# Editing a Helical Minibinder Against Ribosomal Protein bL9

A lone tyrosine, the only aromatic residue in the site, sat on a strand of the target among small hydrophobic, polar and acidic side chains. The target was bL9, a protein of the bacterial large ribosomal subunit, and the binder was a 68-residue minibinder that met it with two helices.

Target sequence: MEVILKETIDTLGLEGDIVNVKPGYARNYLIPQKKAVPVNKASLARLKKEQQAIAARREAEQKNAEQLAAKLEKTTITLYRKVGDEDRLFGSVGSKDIARELETCGIVIDRRSILLAEPIKSIGETVVTVKVGYQVTAPLTVQVVPEGADPDEEQKNDKEKEKETE

Starting binder: SSEEYYNMMNFLRRILRELAYELENIPPDEDEDARRARRRMLQRYIQATMRYMRRLRRRHEARQRAAQ

Computed backbone of the complex, before any changes:
């Protein structure tokens, strides 16, 4: 039985491919789940109309995803946090914090596309995977650092402590 | 020794705070290309400092495991 794939199926082919499958597989799985349609004059005519639109859309999306991936790969974001004992944060850095910081850099990414298994709970540098398109990911470098301290003020405070104890 | 490890780590934490202060306080009225270059340079120093801290921590933890 010949069918037109409506989506990519790893064992069969790509969206728009015409493949020959067992009738039971088509009738009991592919067609009911809208993963394929039977080949006839109407479906072939529709496929020909859709092929040009599908190709144009995928090319534009792929180009956009590649440009965004290249930009993310070269980006380092730095977040500042209060730090307690053992370099632990008084909180955490999650995907929403990363998305917010990316936005200040001019990069708009849905926080759900930022693949962070566990919140960041200590100072350090983490490479986070960002999903930017269909089967396209990019690495993003995230630095979590202690909140800054003026060197002159720290030196002054040390001198004041010495004077008080003398 | 453990004291040498903790003293070096505290020194490196102070360096990170100084670098973070500089990164947050880059002067606003300079050439934008110069500001971007200074930001990138400070981020590289932060990265190098954190990598060194990570190497020291791994070495310290390995010493403690070998002492058991």
């Amino acid at each position: 039985m010949e069918v037109i794939l409506k989506e990519t199926i790893d064992t069969l082919g790509l969206e728009g491919d015409i493949v020959n499958v067992k009738p039971g597989y088509a009738r009991n799985y592919l067609i009911p789940q809208k993963k394929a349609v039977p080949v006839n004059k109407a479906s072939l005519a529709r496929l020909k109309k859709e092929q040009q639109a599908i190709a144009a859309r995928r090319e534009a999306e792929q180009k956009n995803a590649e440009q965004l991936a290249a930009k993310l790969e070269k980006t380092t974001i730095t977040l500042y946090r209060k730090v307690g004992d053992e370099d632990r944060l008084f909180g955490s850095v999650g995907s929403k914090d990363i998305a917010r910081e990316l936005e200040t850099c001019g990069i708009v990414i849905d926080r759900r596309s930022i693949l962070l298994a566990e919140p960041i709970k200590s100072i350090g540098e983490t490479v986070v995977t960002v999903k930017v398109g269909y089967q396209v990911t990019a690495p993003l470098t995230v630095q979590v650092v202690p909140e800054g301290a003026d060197p002159d003020e720290e030196q002054k405070n040390d001198k004041e402590k010495e004077k008080e104890t003398e | 020794s453990s004291e040498e490890y903790y003293n070096m780590m505290n020194f490196l934490r102070r360096i990170l705070r100084e670098l973070a202060y500089e990164l947050e306080n880059i002067p606003p009225d300079e050439d934008e290309d110069a500001r971007r270059a200074r930001r990138r340079m400070l981020q590289r120093y932060i990265q190098a400092t954190m990598r060194y801290m990570r190497r020291l921590r791994r070495r310290h933890e390995a010493r403690q495991r070998a002492a058991q």

Every structure and binding outcome here was computed rather than measured. Each mutant was made by editing the incumbent, the best binder so far, and was compared with it.

## Ile46 to Val

Under Ile46 to Val, predicted affinity moved upward, and the mutant became the incumbent. On helix 2, the isoleucine had rested against target Gln143 and Val145, whereas valine reached only Gln143. Binder Leu23 also lost touch with target Thr78. Removing one carbon may have eased a tight fit, but the contacts alone did not explain the gain.

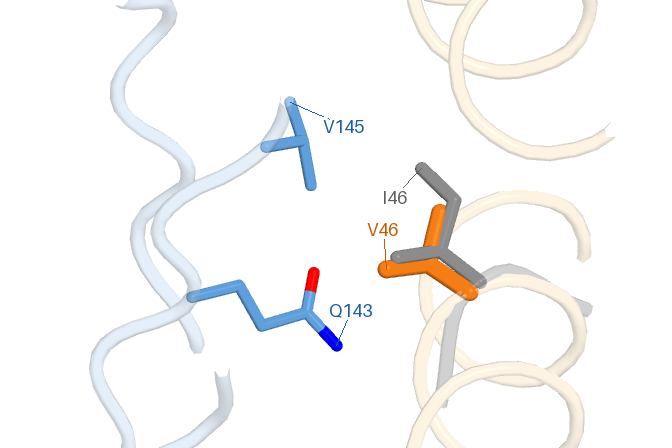
Ile46 to Val beside target Gln143 and Val145, with the old side chain gray, the new one orange and target residues blue. Throughout, dashed lines are the polar contacts of just the one model drawn; the text goes by what most predictions agree on, which may be fewer bonds.

## Val46 to Ile, Met50 to Gln, His60 to Phe

With Val46 to Ile, Met50 to Gln and His60 to Phe, modelled engagement was comparable to that of the incumbent, which stayed. The binder docked differently: position 46 left target Gln143, and position 50 left target Gly124 and Val145. Position 60, farther along helix 2, had no lasting contact before or after. Why these losses cost so little was unclear.

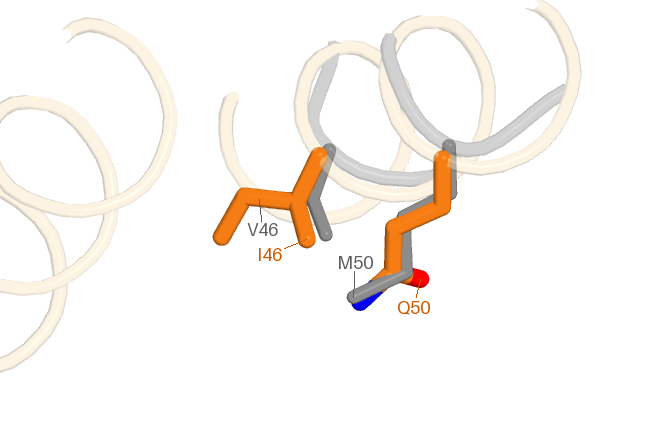
Met50 to Gln and Val46 to Ile, with the old binder overlaid on the new pose.

## Arg39 to Ile

On this prediction, Arg39 to Ile would make binding much weaker, so it was dropped. The mutant could not be placed reliably, although this helix 2 arginine had held no stable contact with the target. Its charge may have complemented the acidic site, or branched isoleucine may have suited the helix less well.

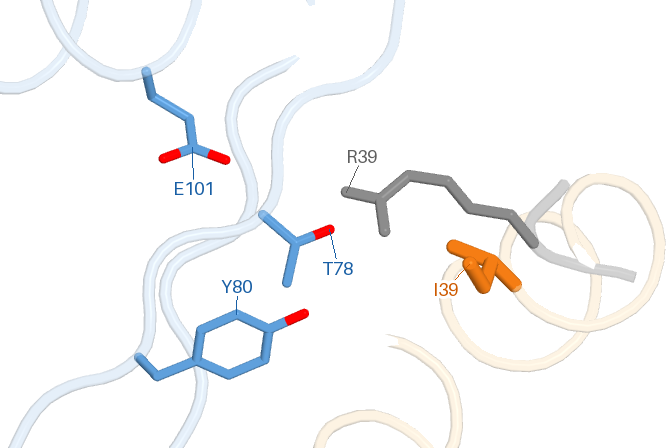
Arg39 to Ile, overlaid on the earlier pose near target Thr78, Tyr80 and Glu101.

## Glu18 to Pro, Ala20 to Met, Glu24 to Ile

The mutant with Glu18 to Pro, Ala20 to Met and Glu24 to Ile showed reduced predicted binding and was set aside. On helix 1, Glu18 had lain against target Pro151, and the other two against the site's tyrosine, Tyr80. All three contacts vanished in a different pose. Proline disrupts helices and methionine needs more room than alanine, so either could have contributed.

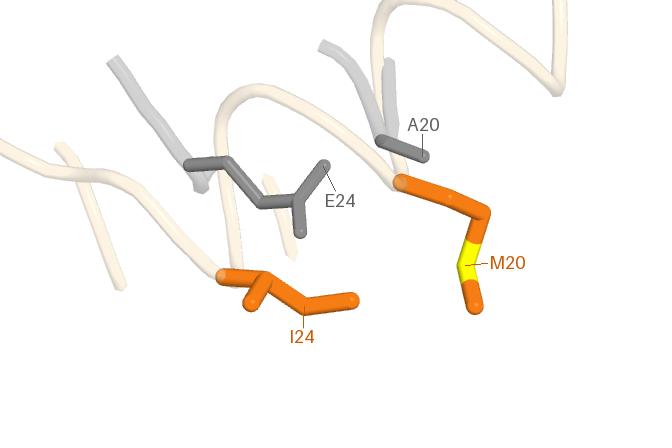
Ala20 to Met and Glu24 to Ile, with the old binder overlaid on the new pose.

## Ala20 to Gly, Glu24 to Arg, Met50 to Phe

Under Ala20 to Gly, Glu24 to Arg and Met50 to Phe, computed affinity rose, and all three were carried forward. Gly20 only grazed target Tyr80 and Val145, while Arg24 maintained the packing against that tyrosine. Phe50 retained methionine's contacts with target Gly124 and Val145 and added Ile123. Binder Leu23 and Val46 regained target Thr78 and Val145, respectively, though binder Arg17 lost target Ala149.

The aromatic ring plausibly covered the hydrophobic patch better, and arginine may have suited the acidic surroundings. No mutant isolated these contributions.

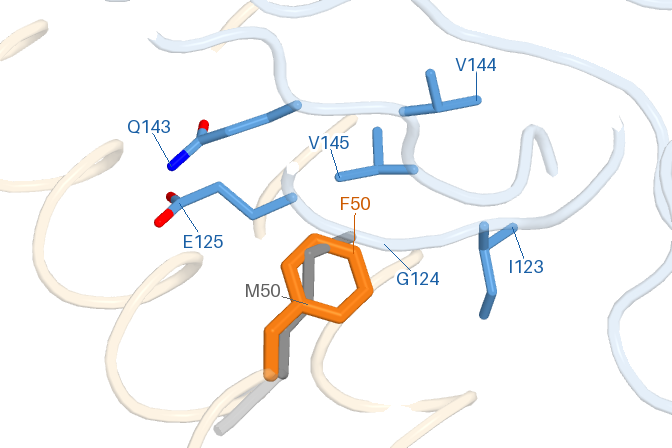
Met50 to Phe among target Ile123, Gly124, Glu125 and Val145.

## Gly20 to Ile, Arg24 to Phe, Gln47 to His

The combination of Gly20 to Ile, Arg24 to Phe and Gln47 to His sharply reduced modelled engagement, and the incumbent stood. The binder moved, taking positions 20 and 24 away from target Tyr80 and breaking the hydrogen bond from position 47 to target Glu125. Crowding at position 20 and the loss of that bond were both possible causes.

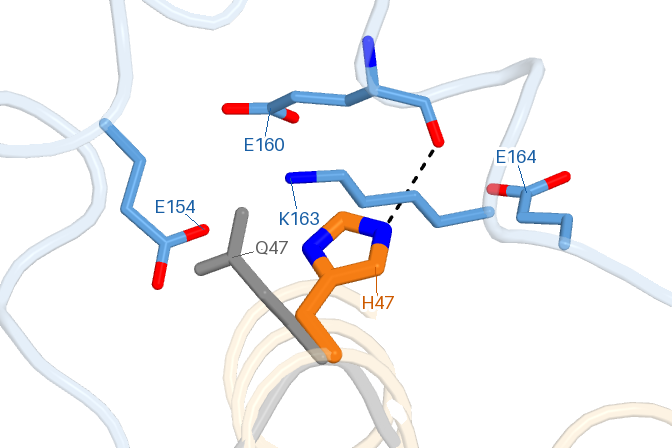
Gln47 to His near target Glu154, Glu160, Lys163 and Glu164, with the old binder overlaid on the new pose.

## Met41 to Gln

On this prediction, Met41 to Gln would leave binding about the same, so it was not adopted. Neither side chain at this helix 2 position engaged the target. Elsewhere, binder Arg17 gained a salt bridge to target Glu154, and binder Arg24 a hydrogen bond to the backbone of target Gly148, without evident benefit.

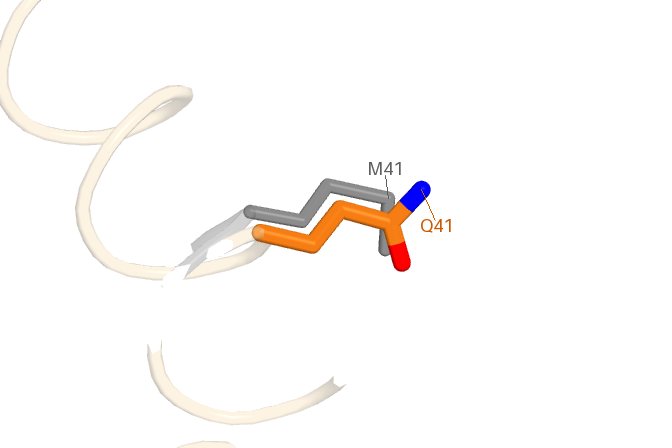
Met41 to Gln, with no target residue near enough to draw.

## Arg14 to Lys, Leu16 to Met, Arg17 to Glu

The mutant with Arg14 to Lys, Leu16 to Met and Arg17 to Glu showed greatly reduced predicted binding and was discarded. It had no dependable pose. In the incumbent, Arg14 paired with target Glu154, Leu16 touched target Pro146, and Arg17 lay along target Pro146, Glu147 and Gly148. Two edits were conservative, making the new negative charge beside an acidic loop the likeliest, though unproven, cause.

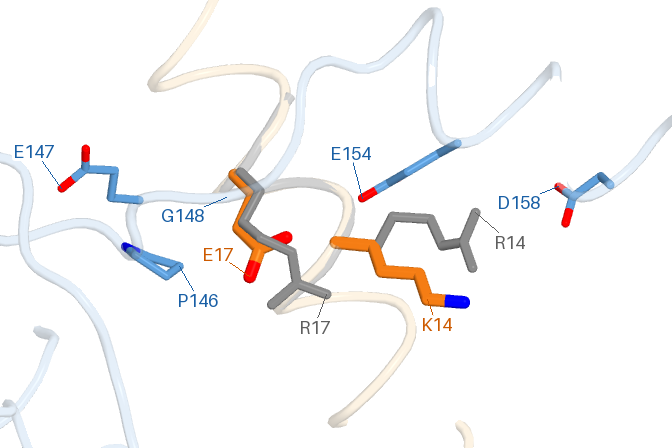
Arg17 to Glu and Arg14 to Lys, overlaid on the earlier pose near target Pro146, Glu147 and Glu154.

## Leu16 to Tyr, Arg24 to Ala, Phe50 to Val

Under Leu16 to Tyr, Arg24 to Ala and Phe50 to Val, expected affinity fell steeply, and the incumbent remained. In a new pose, these positions lost target Pro146, Tyr80 and the patch around Ile123, respectively. Shrinking two packing side chains while enlarging a third probably spoiled the fit of both helices.

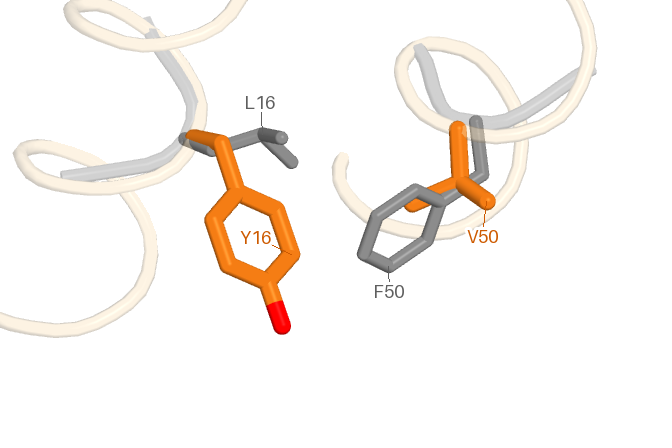
Phe50 to Val and Leu16 to Tyr, with the old binder overlaid on the new pose.

## Arg14 to Ala, Gly20 to Phe, Tyr21 to Arg

With Arg14 to Ala, Gly20 to Phe and Tyr21 to Arg, computed engagement was far below that of the incumbent, which was retained. No trustworthy placement emerged. Alanine could not preserve the salt bridge to target Glu154, and arginine replaced a ring that had leaned on target Asp150 and Pro151. Phe20 may also have lacked room beside target Tyr80.

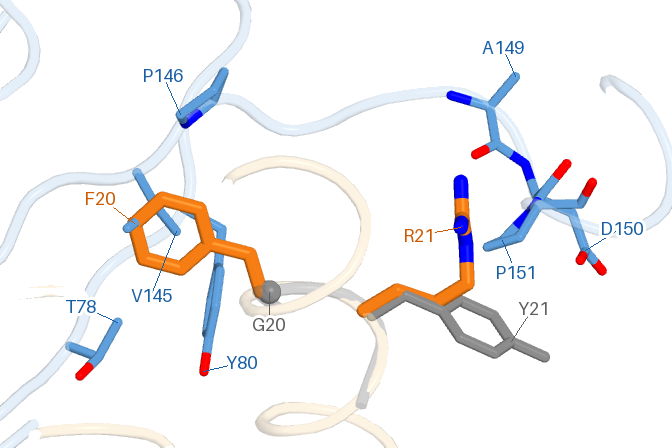
Gly20 to Phe and Tyr21 to Arg, overlaid on the earlier pose near target Tyr80, Val145, Asp150 and Pro151.

## Gln47 to Leu

On this prediction, Gln47 to Leu would make binding far weaker, and it was rejected. Glutamine had touched and hydrogen-bonded to target Glu125, whereas the mutant's position was uncertain. Leucine is similar in size but its side chain cannot hydrogen-bond, so this single edit suggested a need for polarity here.

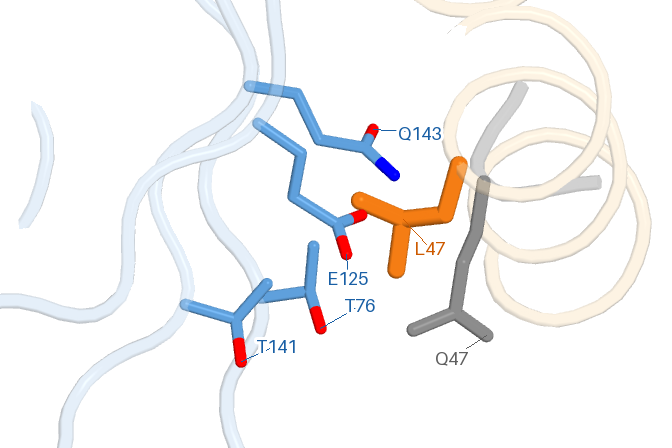
Gln47 to Leu, overlaid on the earlier pose near target Thr76, Glu125, Thr141 and Gln143.

## Met9 to Gly, Tyr21 to Phe, Arg57 to Tyr

The mutant with Met9 to Gly, Tyr21 to Phe and Arg57 to Tyr showed much poorer modelled binding and was not kept. Target Asp87 lost its salt bridge with binder Arg57 and a glancing contact with binder Met9. As the pose shifted, position 21 left target Asp150 and Pro151 and merely brushed target Gln135. The missing charge pair may have mattered, as may glycine's tendency to loosen helices.

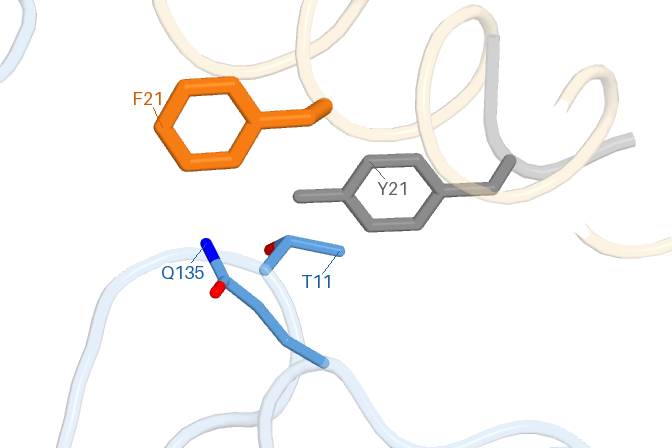
Tyr21 to Phe near target Thr11 and Gln135, with the old binder overlaid on the new pose.

## Arg13 to Thr, Leu23 to Asn, Gln47 to Lys

Under Arg13 to Thr, Leu23 to Asn and Gln47 to Lys, predicted affinity dropped sharply, leaving the incumbent in place. The original residues had supplied a salt bridge to target Asp87, packing against target Thr78 and a hydrogen bond to target Glu125. Lysine could in principle pair with that glutamate, but no reliable pose emerged, and the cause could not be assigned.

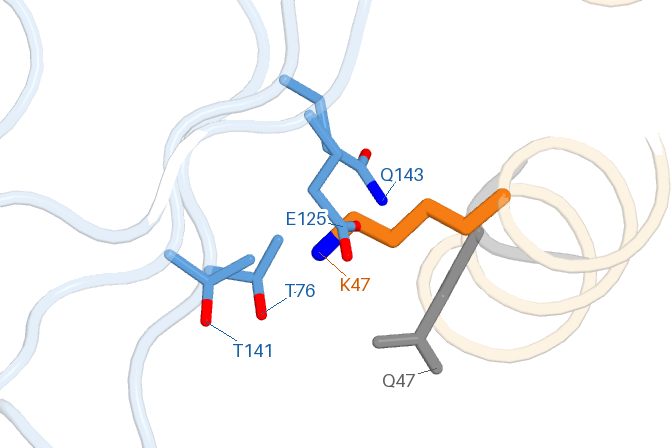
Gln47 to Lys, overlaid on the earlier pose near target Glu125 and Gln143.

## Glu18 to Phe, Val46 to Thr, Phe50 to Leu

Together, Glu18 to Phe, Val46 to Thr and Phe50 to Leu reduced modelled engagement, and the incumbent held. Binder Glu18 had sat near the like charge of target Glu154; in a different pose, Phe18 skimmed target Tyr80. Positions 46 and 50 lost their contacts, including target Val145. Poorer hydrophobic packing may have outweighed any relief from repulsion.

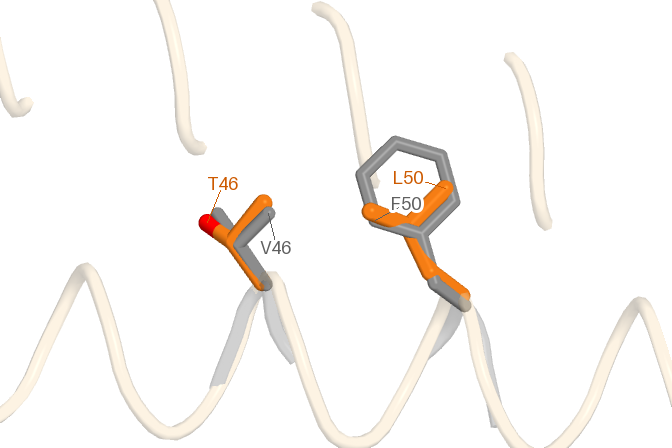
Phe50 to Leu and Val46 to Thr, with the old binder overlaid on the new pose.

## Arg17 to Leu, Asp31 to Ser, Gln47 to Ser

On this prediction, Arg17 to Leu, Asp31 to Ser and Gln47 to Ser would make binding stronger, and the mutant became the incumbent. Ser47 kept the hydrogen bond to target Glu125 and added one to target Gln143. Leu17 still lay against target Pro146 and Glu147 but no longer Gly148, and binder Leu23 left target Thr78. Loop position 31 stayed out of contact. The added bond was a plausible benefit, though no edit was tested alone.

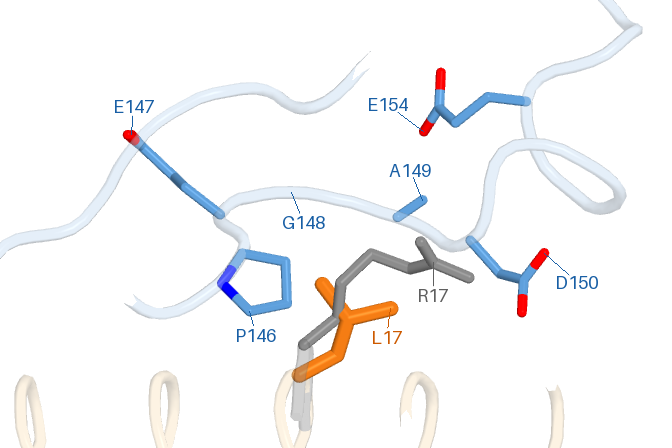
Arg17 to Leu beside target Pro146, Glu147 and Gly148.

## Leu16 to Phe, Ser47 to Pro, Arg54 to His

The mutant with Leu16 to Phe, Ser47 to Pro and Arg54 to His showed far weaker computed binding and was dropped. The binder settled differently, losing position 16's contact with target Pro146, both hydrogen bonds from position 47, and position 54's light touch on target Glu125. Proline cannot donate those bonds and may also have distorted helix 2.

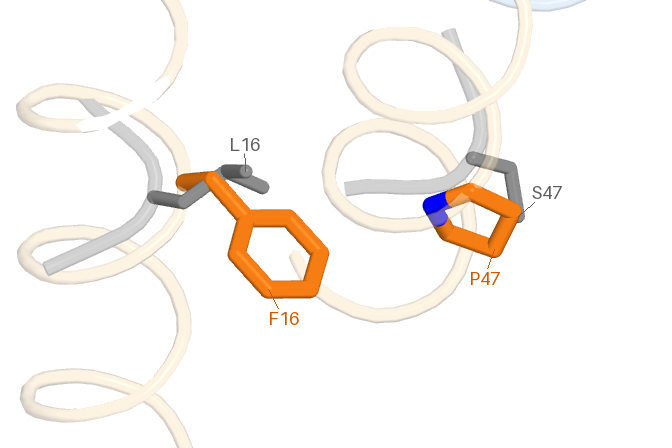
Ser47 to Pro and Leu16 to Phe, with the old binder overlaid on the new pose.

## What the target wanted

The best design combined Arg17 to Leu, Ala20 to Gly, Glu24 to Arg, Asp31 to Ser, Ile46 to Val, Gln47 to Ser and Met50 to Phe. It was predicted to bind far better than the starting binder, with a confidently modelled interface.

Final binder: SSEEYYNMMNFLRRILLELGYELRNIPPDESEDARRARRRMLQRYVSATFRYMRRLRRRHEARQRAAQ

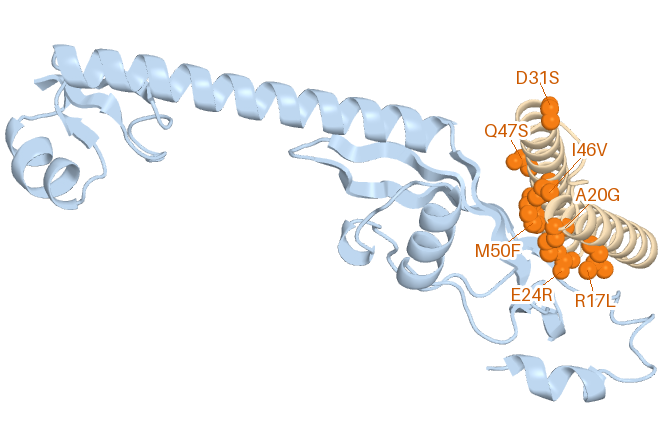
The final complex, with the target pale blue, the binder pale orange and the changed side chains as orange spheres.

On helix 1, the predictions favored leucines at 16 and 17 against target Pro146, with Leu23 and Arg24 against target Tyr80 and that arginine also pairing with target Glu147. Binder Arg13 and Arg57, one from each helix, formed salt bridges with target Asp87.

On helix 2, they favored compact Val46 and aromatic Phe50 over target Val145, alongside neutral hydrogen-bonding side chains: Gln43 for target Thr76 and Thr78, and Ser47 for target Glu125 and Gln143.

The clearest things to avoid, from single edits, were leucine at binder position 47 and isoleucine in place of Arg39. More tentatively, from combined edits, the predictions favored keeping position 20 small, preserving the arginines facing target Asp87, and avoiding aromatics at 16, negative charge at 17 and proline within either helix.